User: My target is an anti-sigma factor antagonist from Bacteroidota, and my binder is an antibody Fv. How does the starting design sit on it?

Target: MNYKINHEGDLVFINFEGDLIGEENGPEIIEAVNDTLSNNIIKCAVDISEVRYINSSGIGVLITILTKFRNKGGEVVIVNPSEHVKKLLAITKLNAIFTIVDSIAEAKEELNK

Starting design: VH: QVQLVQSGAEVKKPGSSVKVSCKASGGSIRDFIISWVRQAPGQGLEWMGWIEAKEDVTNYAQKFQGRVIITADESSNTAYMELNSLKSEDTAVYYCAKVYEDDDDDDDGVPTMIFDIWGQGTMVTVSS VL: DIVLTQTPLSLPVSLGDQASISCRSSQSVGYGFGLTSFHWYLQKPGQSPKLLIYKVSNRASGVPDRFSGSGSGTDFTLKISRVEAEDLGVYFCSQDFAFLDATFGAGTKLELK

Modelled complex:
């Protein structure tokens, strides 16, 4: 699983590619999130548009990210899941846990409320 | 009353594929999530994946991703599990099972895989 | 992957005995949500598995009240207050998270001494 982290003003963007499987890069991603929060960046967009598969531990990583940002008074939005992933999130009711938007522009709008 | 009836036993060579059917009665497969679970001889149970036929959404266990294809045909009220690139370790009884949704829970709970109706099982033997 | 460890693997009993079967999860599977995704199945010789207990402690339809389930965290228990001949077979615990990554214990064979 590949990921990128980019900062833009008071926002951080985390972009995942391939399979979101917590066992592969979970600890590294969580360290990067801790570093981001230590710099007082508390608004996060997680782009999963190029994610084809997510397992339980991958969801665990997303929940951990959400919890860490919210504990600092921030927020996380999930951006642009594929139609398959969106339907999966709906069937599993995980779409009730995450705020899901269809674009980066919508993510910025949601995070700046 | 919902019942699941599976296709008969199969003997396969390594490297081939098998496709097991699971025909539902007493309800429409469109309204079900159908899961597949296998059991190697003398071993425990191993979840393979599920399909939600209404939206044609599948989810596979990581171990089987890329080798398993689960489908549903609403016109025949039948789900299918195809396992490709068979190995001797794939020798098992393959079950289909219906996932139960407990309507008594509030919306603040996450759903869970409760397998309330099981097919009779299909023995697949992969002989080297 | 989450591993469920059942103990014992074989449980010899006399009819009328109390029986207790333990299932331990390698890690908490709830990700901060209550651990209700834990179930028990009975497989009698030559038969498909049958649902016995769902969501830790709820008996499935037709299951006698001599069966009870309990547990929290990573430790779960199935008890049979008085073993009858129809209770013989292999018991499996299972867990999942939001329809993701279901795993089963290796089974406990309940058998006559």
């Amino acid at each position: 699983m590949n990921y990128k982290i980019n900062h833009e003003g008071d926002l951080v963007f985390i972009n995942f590619e391939g399979d979101l499987i917590g066992e592969e890069n979970g600890p590294e991603i969580i360290e990067a999130v801790n570093d981001t929060l230590s710099n007082n960046i508390i608004k996060c967009a997680v782009d999963i548009s190029e994610v084809r598969y997510i397992n339980s531990s991958g969801i665990g990583v997303l929940i951990t990210i959400l919890t860490k940002f919210r504990n600092k008074g921030g927020e996380v939005v999930i951006v642009n899941p594929s139609e398959h992933v969106k339907k999966l999130l709906a069937i599993t009711k995980l779409n009730a846990i995450f705020t899901i938007v269809d674009s980066i522009a919508e993510a910025k709008e949601e995070l700046n409320k | 009353q919902v019942q699941l009836v599976q296709s008969g036993a199969e003997v396969k060579k390594p490297g081939s594929s098998v496709k097991v059917s699971c025909k539902a009665s007493g309800g429409s497969i469109r309204d079900f999530i159908i899961s597949w679970v296998r059991q190697a001889p003398g071993q425990g149970l191993e979840w393979m994946g599920w399909i939600e036929a209404k939206e044609d959404v599948t989810n596979y266990a990581q171990k089987f991703q890329g080798r398993v294809i689960i489908t549903a045909d609403e016109s025949s009220n039948t789900a299918y599990m195809e396992l490709n690139s068979l190995k001797s370790e794939d020798t098992a009884v393959y079950y289909c099972a219906k996932v139960y949704e407990d309507d008594d829970d509030d919306d603040d709970g996450v759903p869970t895989m409760i397998f309330d109706i099981w097919g009779q099982g299909t023995m697949v033997t992969v002989s080297s | 992957d989450i591993v469920l460890t059942q103990t014992p693997l074989s449980l010899p009993v006399s009819l009328g005995d109390q029986a207790s079967i333990s299932c331990r999860s390698s890690q908490s599977v709830g990700y901060g949500f209550g651990l209700t995704s834990f179930h028990w199945y009975l497989q009698k010789p030559g038969q498909s598995p049958k649902l016995l207990i769902y969501k830790v402690s709820n008996r499935a339809s037709g299951v006698p009240d001599r069966f009870s389930g309990s547990g929290s965290g990573t430790d779960f228990t199935l008890k049979i207050s008085r073993v009858e001949a129809e209770d013989l077979g292999v018991y499996f615990c299972s867990q999942d998270f939001a329809f993701l990554d279901a795993t089963f214990g290796a089974g406990t064979k309940l058998e006559l001494k």

Advisor: Every structure and binding change here is a computational prediction, with nothing measured. Numbering is sequential along each chain; H: and L: mark the binder's heavy and light chains, and unprefixed residues are the target's.

The Fv covers a largely hydrophobic, helical face. In CDR-H2, H:Trp50 and H:Val57 rest against Leu88 and Ile91, while H:Pro111 in CDR-H3 meets Thr92 and Lys93. CDR-L1 lies over Ile63 and Ile97, and CDR-L3 spans Ser56, Ile59, Ile91 and Leu94. Each step is compared with the incumbent, the best design so far.

User: Do L:p.Phe97Tyr, L:p.Leu100Ile and L:p.Asp101Glu reduce affinity for the target?

Advisor: Yes, predicted affinity falls sharply. In the incumbent, L:Phe97 lies against Ile59, Ile63 and Leu94, L:Leu100 touches Ser56 and Thr92, and L:Asp101 hydrogen-bonds to the Ser56 backbone. The variant has no reliable pose, so its contacts are unknown. Even conservative changes may be too much when they come together in CDR-L3.

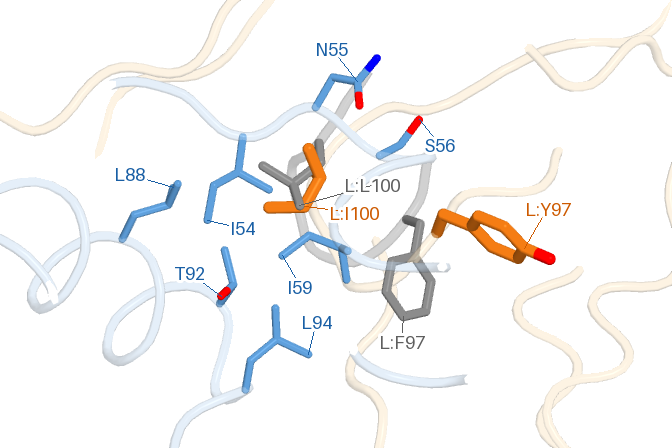
L:p.Leu100Ile and L:p.Phe97Tyr near Ser56, Ile59 and Thr92, with old side chains gray, new ones orange and target residues blue. The close-ups each come from a single predicted structure, whose polar contacts are dashed; only those that persist from model to model count as bonds in the text.

User: Would I regret ordering H:p.Glu52Gln, H:p.Val57Ala and L:p.Asp101Gln, binding-wise?

Advisor: Probably; predicted binding gets much worse. H:Glu52 touches Ile91, and H:Val57 covers Lys87, Leu88 and Ile91. Alanine offers less surface to bury there, and both glutamines remove a charge, but this variant cannot be placed with confidence either, so the cause stays open.

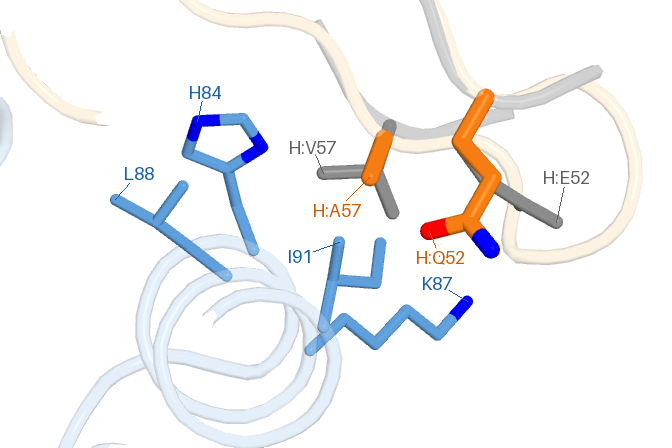
H:p.Val57Ala and H:p.Glu52Gln laid onto the earlier pose, beside Lys87, Leu88 and Ile91.

User: Is the variant with H:p.Pro111Ala and L:p.Phe33Tyr worse at binding than the incumbent?

Advisor: No, it is predicted to be better, and becomes the incumbent. Unlike proline, alanine has a backbone NH, and H:Ala111 forms a main-chain hydrogen bond with Thr92, though the Lys93 contact goes. L:Tyr33 keeps the ring against Ile63 and Ile97, reaches Leu66, and hydrogen-bonds to Thr67, a polar partner that suits its hydroxyl. H:Val110 also settles against Ile97. Either change, or both, could account for the gain.

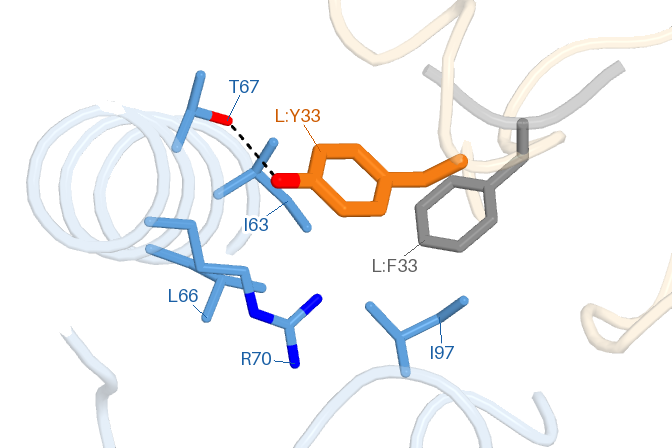
L:p.Phe33Tyr among Ile63, Leu66, Thr67 and Ile97, with the old binder laid onto the new pose.

User: Do H:p.Glu55Asp, H:p.Val57Trp and L:p.Phe97His lower affinity?

Advisor: Yes, modelled affinity seems to drop steeply. H:Asp55 preserves the glutamate's salt bridge to Lys87, and H:Trp57 adds a hydrogen bond to His84. However, the more polar L:His97 keeps Ser56 but loses Ile59, while H:Trp50 leaves Leu88, H:Val110 leaves Ile97 and L:Ala98 leaves Leu94. The new polar contacts apparently cannot repay the lost hydrophobic ones.

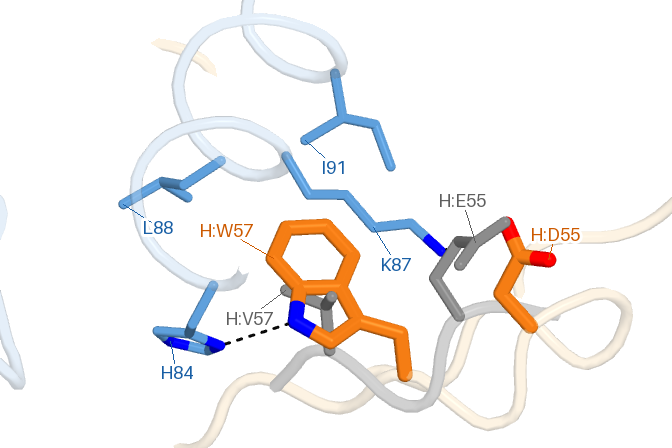
H:p.Val57Trp and H:p.Glu55Asp beside His84, Lys87, Leu88 and Ile91.

User: Do H:p.Glu52Ile, H:p.Val110Ser and H:p.Ala111Trp enhance binding?

Advisor: No, they reduce predicted binding. H:Ile52 still touches Ile91, but the small, polar H:Ser110 gives up valine's hold on Leu94 and Ile97. H:Trp111 lies against Thr92 and Lys93, trading the Thr92 backbone bond for one to the Ile91 backbone. H:Trp50 and L:Phe99 both lose Ile91, which suggests that the bulky ring unsettles its surroundings.

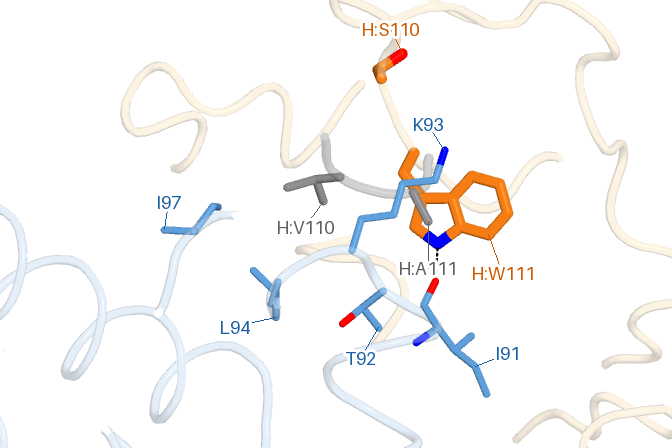
H:p.Ala111Trp and H:p.Val110Ser near Ile91, Thr92, Lys93, Leu94 and Ile97.

User: Will H:p.Ala111Ile, L:p.Tyr33Arg and L:p.Phe99Arg let the binder engage more strongly?

Advisor: No, far less strongly by prediction, and no trustworthy pose emerges. The arginines replace rings that cover hydrophobic surface: L:Tyr33 on Ile63, Leu66 and Ile97, and L:Phe99 on Ile91 and Thr92. Burying charge there is probably costly, and the branched H:Ile111 may also crowd Thr92.

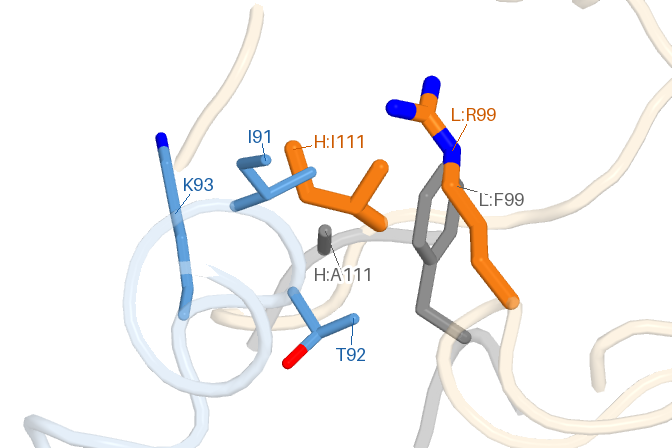
H:p.Ala111Ile and L:p.Phe99Arg near Ile91, Thr92 and Lys93.

User: Do H:p.Ala111Leu and L:p.Phe97Ile reduce affinity?

Advisor: Yes, they are predicted to reduce it. H:Leu111 touches Lys93 instead of Thr92 and loses the backbone bond. L:Ile97 retains Ser56 but no longer reaches Ile59, so hydrophobicity alone seems no substitute for the phenyl ring's shape. H:Val110 also slips off Ile97, and L:Phe99 off Ile91.

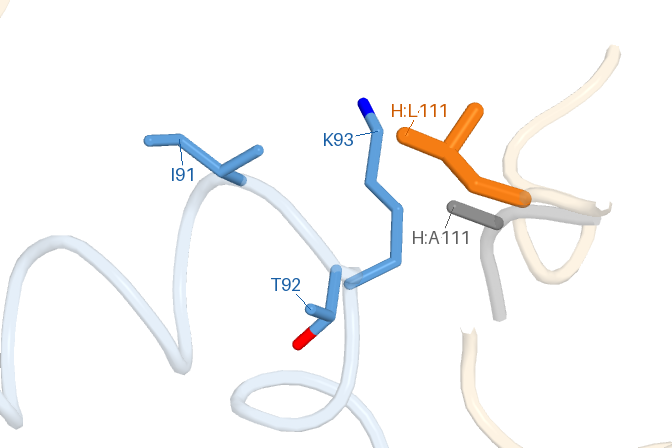
H:p.Ala111Leu beside Ile91, Thr92 and Lys93.

User: Would I regret ordering H:p.Val110Ile with L:p.Asp101Arg?

Advisor: Probably; computed binding is far worse. H:Ile110 keeps valine's contacts with Leu94 and Ile97. Whereas L:Asp101 only grazes Ser56 in the incumbent, the long, positive L:Arg101 reaches Tyr53 and hydrogen-bonds to it. The pose shifts, breaking the H:Glu55 salt bridge to Lys87 and parting L:Tyr33 from Ile63 and L:Phe97 from Ile59. Arginine is the likelier cause, though it is not tested alone.

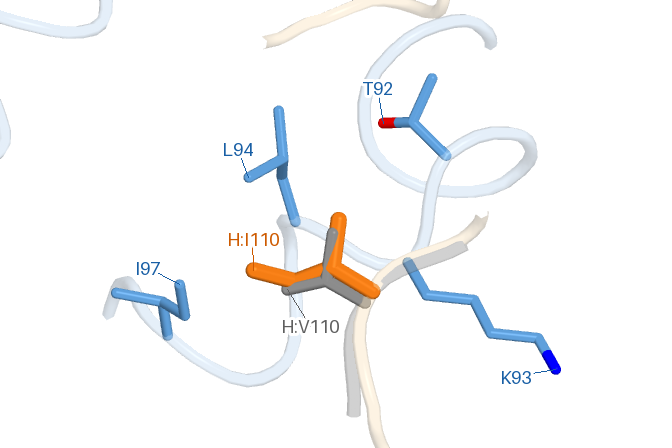
H:p.Val110Ile near Thr92, Lys93, Leu94 and Ile97.

User: Is the variant with H:p.Tyr100Lys, H:p.Val110Pro and L:p.Ala60Phe a worse binder than the incumbent?

Advisor: No, it is modelled as better, and takes over as the incumbent. H:Pro110 stays on Ile97 while releasing Leu94. Neither H:Lys100 nor L:Phe60 makes lasting contact with the target, and nor do the residues they replace. Elsewhere, H:Asp102 gains a salt bridge to Lys93 and L:Leu35 meets Ile97, although H:Val57 loses Leu88. Proline may stiffen CDR-H3 in a useful shape, but the credit belongs to the set.

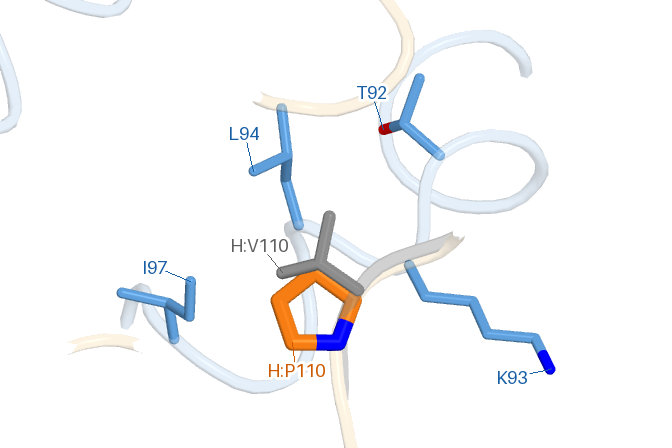
H:p.Val110Pro near Thr92, Lys93, Leu94 and Ile97.

User: Do H:p.Asp107Glu and H:p.Gly109Leu lower affinity?

Advisor: Yes, predicted affinity seems to decrease greatly. Both positions only brush Lys93, before and after, so their own contacts explain little. L:Leu35 loses Ile63 and Ile97, although L:Phe97 gains Ile63 and L:Asp101 hydrogen-bonds to Ser56. Glycine may allow a loop conformation that leucine resists.

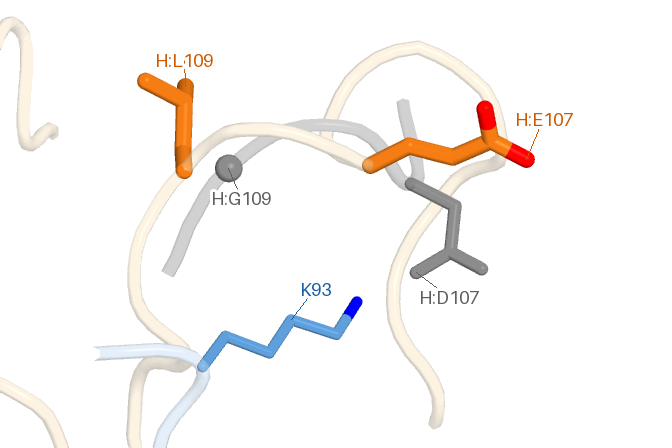
H:p.Gly109Leu and H:p.Asp107Glu beside Lys93.

User: Does the variant with H:p.Asp102Tyr and L:p.Phe99Tyr enhance binding?

Advisor: No, modelled binding is reduced. H:Tyr102 rests against Lys93 but cannot supply aspartate's salt bridge, while L:Tyr99 keeps the contacts with Ile91 and Thr92. Despite some new packing elsewhere, L:Leu35 leaves Ile63 and Ile97, and H:Gln62 loses its hydrogen bond to Asn55. The missing charge pair is a plausible contributor.

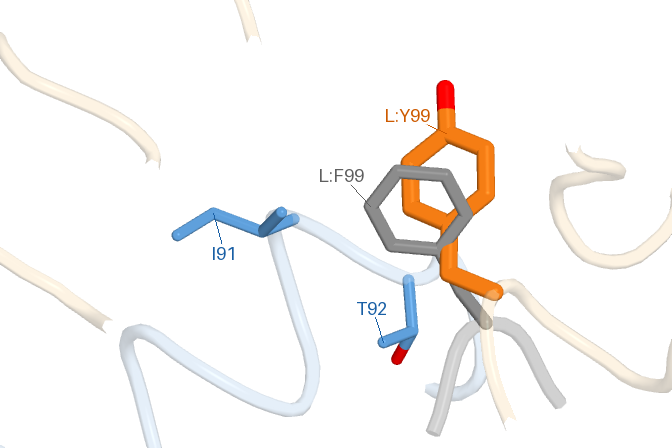
L:p.Phe99Tyr beside Ile91 and Thr92.

User: Will H:p.Ile33Val, H:p.Glu55Asn and L:p.Ala98His make it engage more strongly?

Advisor: No, it is expected to engage much less strongly. H:Val33, like the isoleucine, hardly reaches Ile91. The neutral H:Asn55 still touches Lys87 but forfeits the salt bridge. L:His98 stays on Leu94 and adds a hydrogen bond to the Thr92 backbone, yet H:Val57 loses Ile91 and L:Leu35 loses Ile97. Again, an added hydrogen bond seems not to offset the losses.

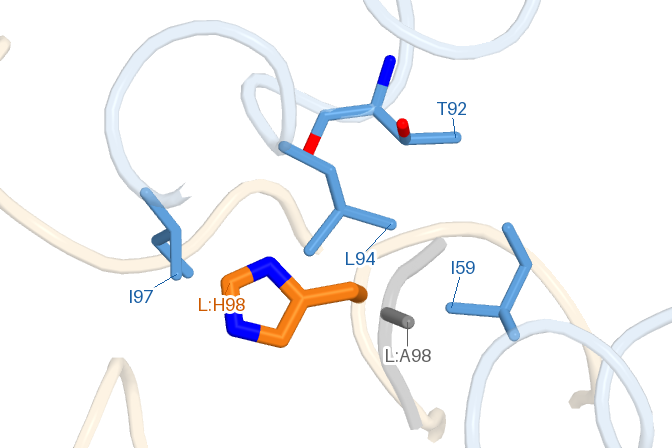
L:p.Ala98His among Ile59, Thr92, Leu94 and Ile97.

User: Do H:p.Asp107Glu and H:p.Gly109Leu reduce affinity when joined by L:p.Thr36Pro?

Advisor: Yes, predicted affinity falls, though less than with the pair alone. H:Glu107 remains marginal, while H:Leu109 and H:Asp106 now make backbone hydrogen bonds to Lys93. L:Pro36, like the threonine, has no steady target contact, so any softening of the loss is presumably indirect. L:Leu35 again loses Ile63 and Ile97, and L:Tyr33 loses Leu66.

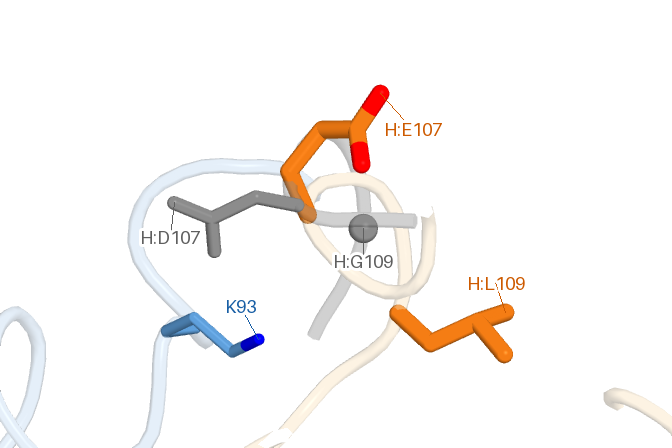
H:p.Gly109Leu and H:p.Asp107Glu next to Lys93.

User: Would I regret ordering H:p.Glu52Asp with H:p.Asp107Glu?

Advisor: Not really; predicted binding is about unchanged, and the incumbent stays. The shorter H:Asp52 still touches Ile91, and H:Glu107 still just skims Lys93. H:Glu55 exchanges its Lys87 salt bridge for a backbone hydrogen bond to that residue and contact with Ile91, so the bridge appears replaceable. With H:Glu107 tolerated here, H:Leu109 becomes the likelier cause of the losses when they are paired.

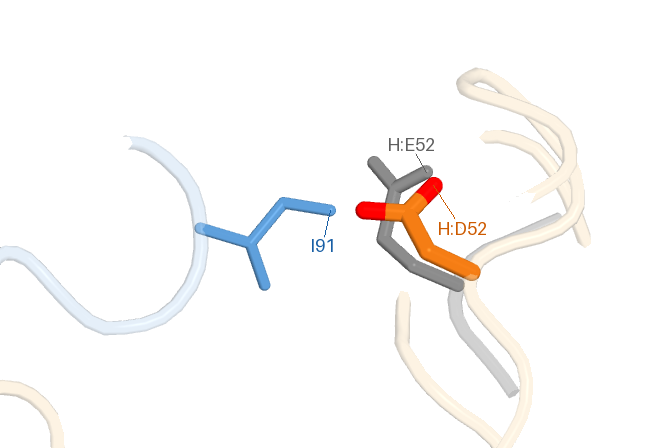
H:p.Glu52Asp beside Ile91.

User: Which design comes out best?

Advisor: It is the one carrying H:p.Tyr100Lys, H:p.Val110Pro, H:p.Pro111Ala, L:p.Phe33Tyr and L:p.Ala60Phe. It is predicted to bind better than the start, with moderate confidence in its interface.

Final design: VH: QVQLVQSGAEVKKPGSSVKVSCKASGGSIRDFIISWVRQAPGQGLEWMGWIEAKEDVTNYAQKFQGRVIITADESSNTAYMELNSLKSEDTAVYYCAKVKEDDDDDDDGPATMIFDIWGQGTMVTVSS VL: DIVLTQTPLSLPVSLGDQASISCRSSQSVGYGYGLTSFHWYLQKPGQSPKLLIYKVSNRFSGVPDRFSGSGSGTDFTLKISRVEAEDLGVYFCSQDFAFLDATFGAGTKLELK

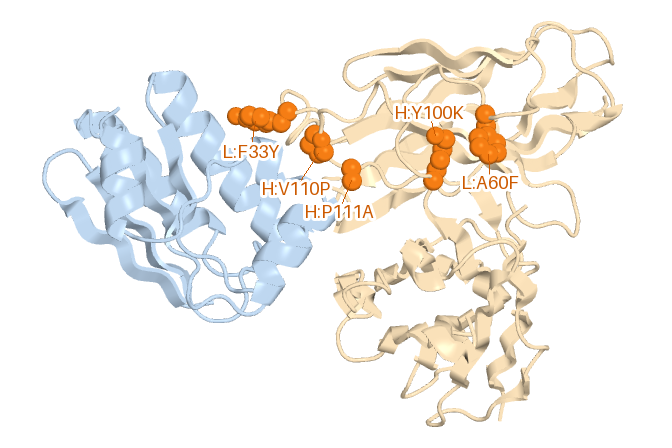
The final complex, with the target pale blue, the binder pale orange and side chains that differ from the start as orange spheres.

User: What does this target want from a binder?

Advisor: The predictions favor close hydrophobic cover: H:Trp50, H:Val57, L:Phe99 and L:Leu100 around Leu88, Ile91 and Thr92, L:Phe97 on Ile59, L:Ala98 on Leu94, and L:Leu35 and H:Pro110 on Ile97. They also favor polar groups with well-placed partners: L:Tyr33 covering Ile63 while bonding to Thr67, a small H:Ala111 whose backbone meets Thr92, and the acidic H:Asp102 and H:Glu55 facing Lys93 and Lys87.

They disfavor bulky replacements for H:Ala111 or H:Gly109, arginine in place of the interface rings, and the substitutions tried at L:Phe97 and L:Asp101. These changes all come in groups, so each warning is an inference. The recurring pattern is that a new hydrogen bond does not improve predicted binding when the hydrophobic packing around it loosens.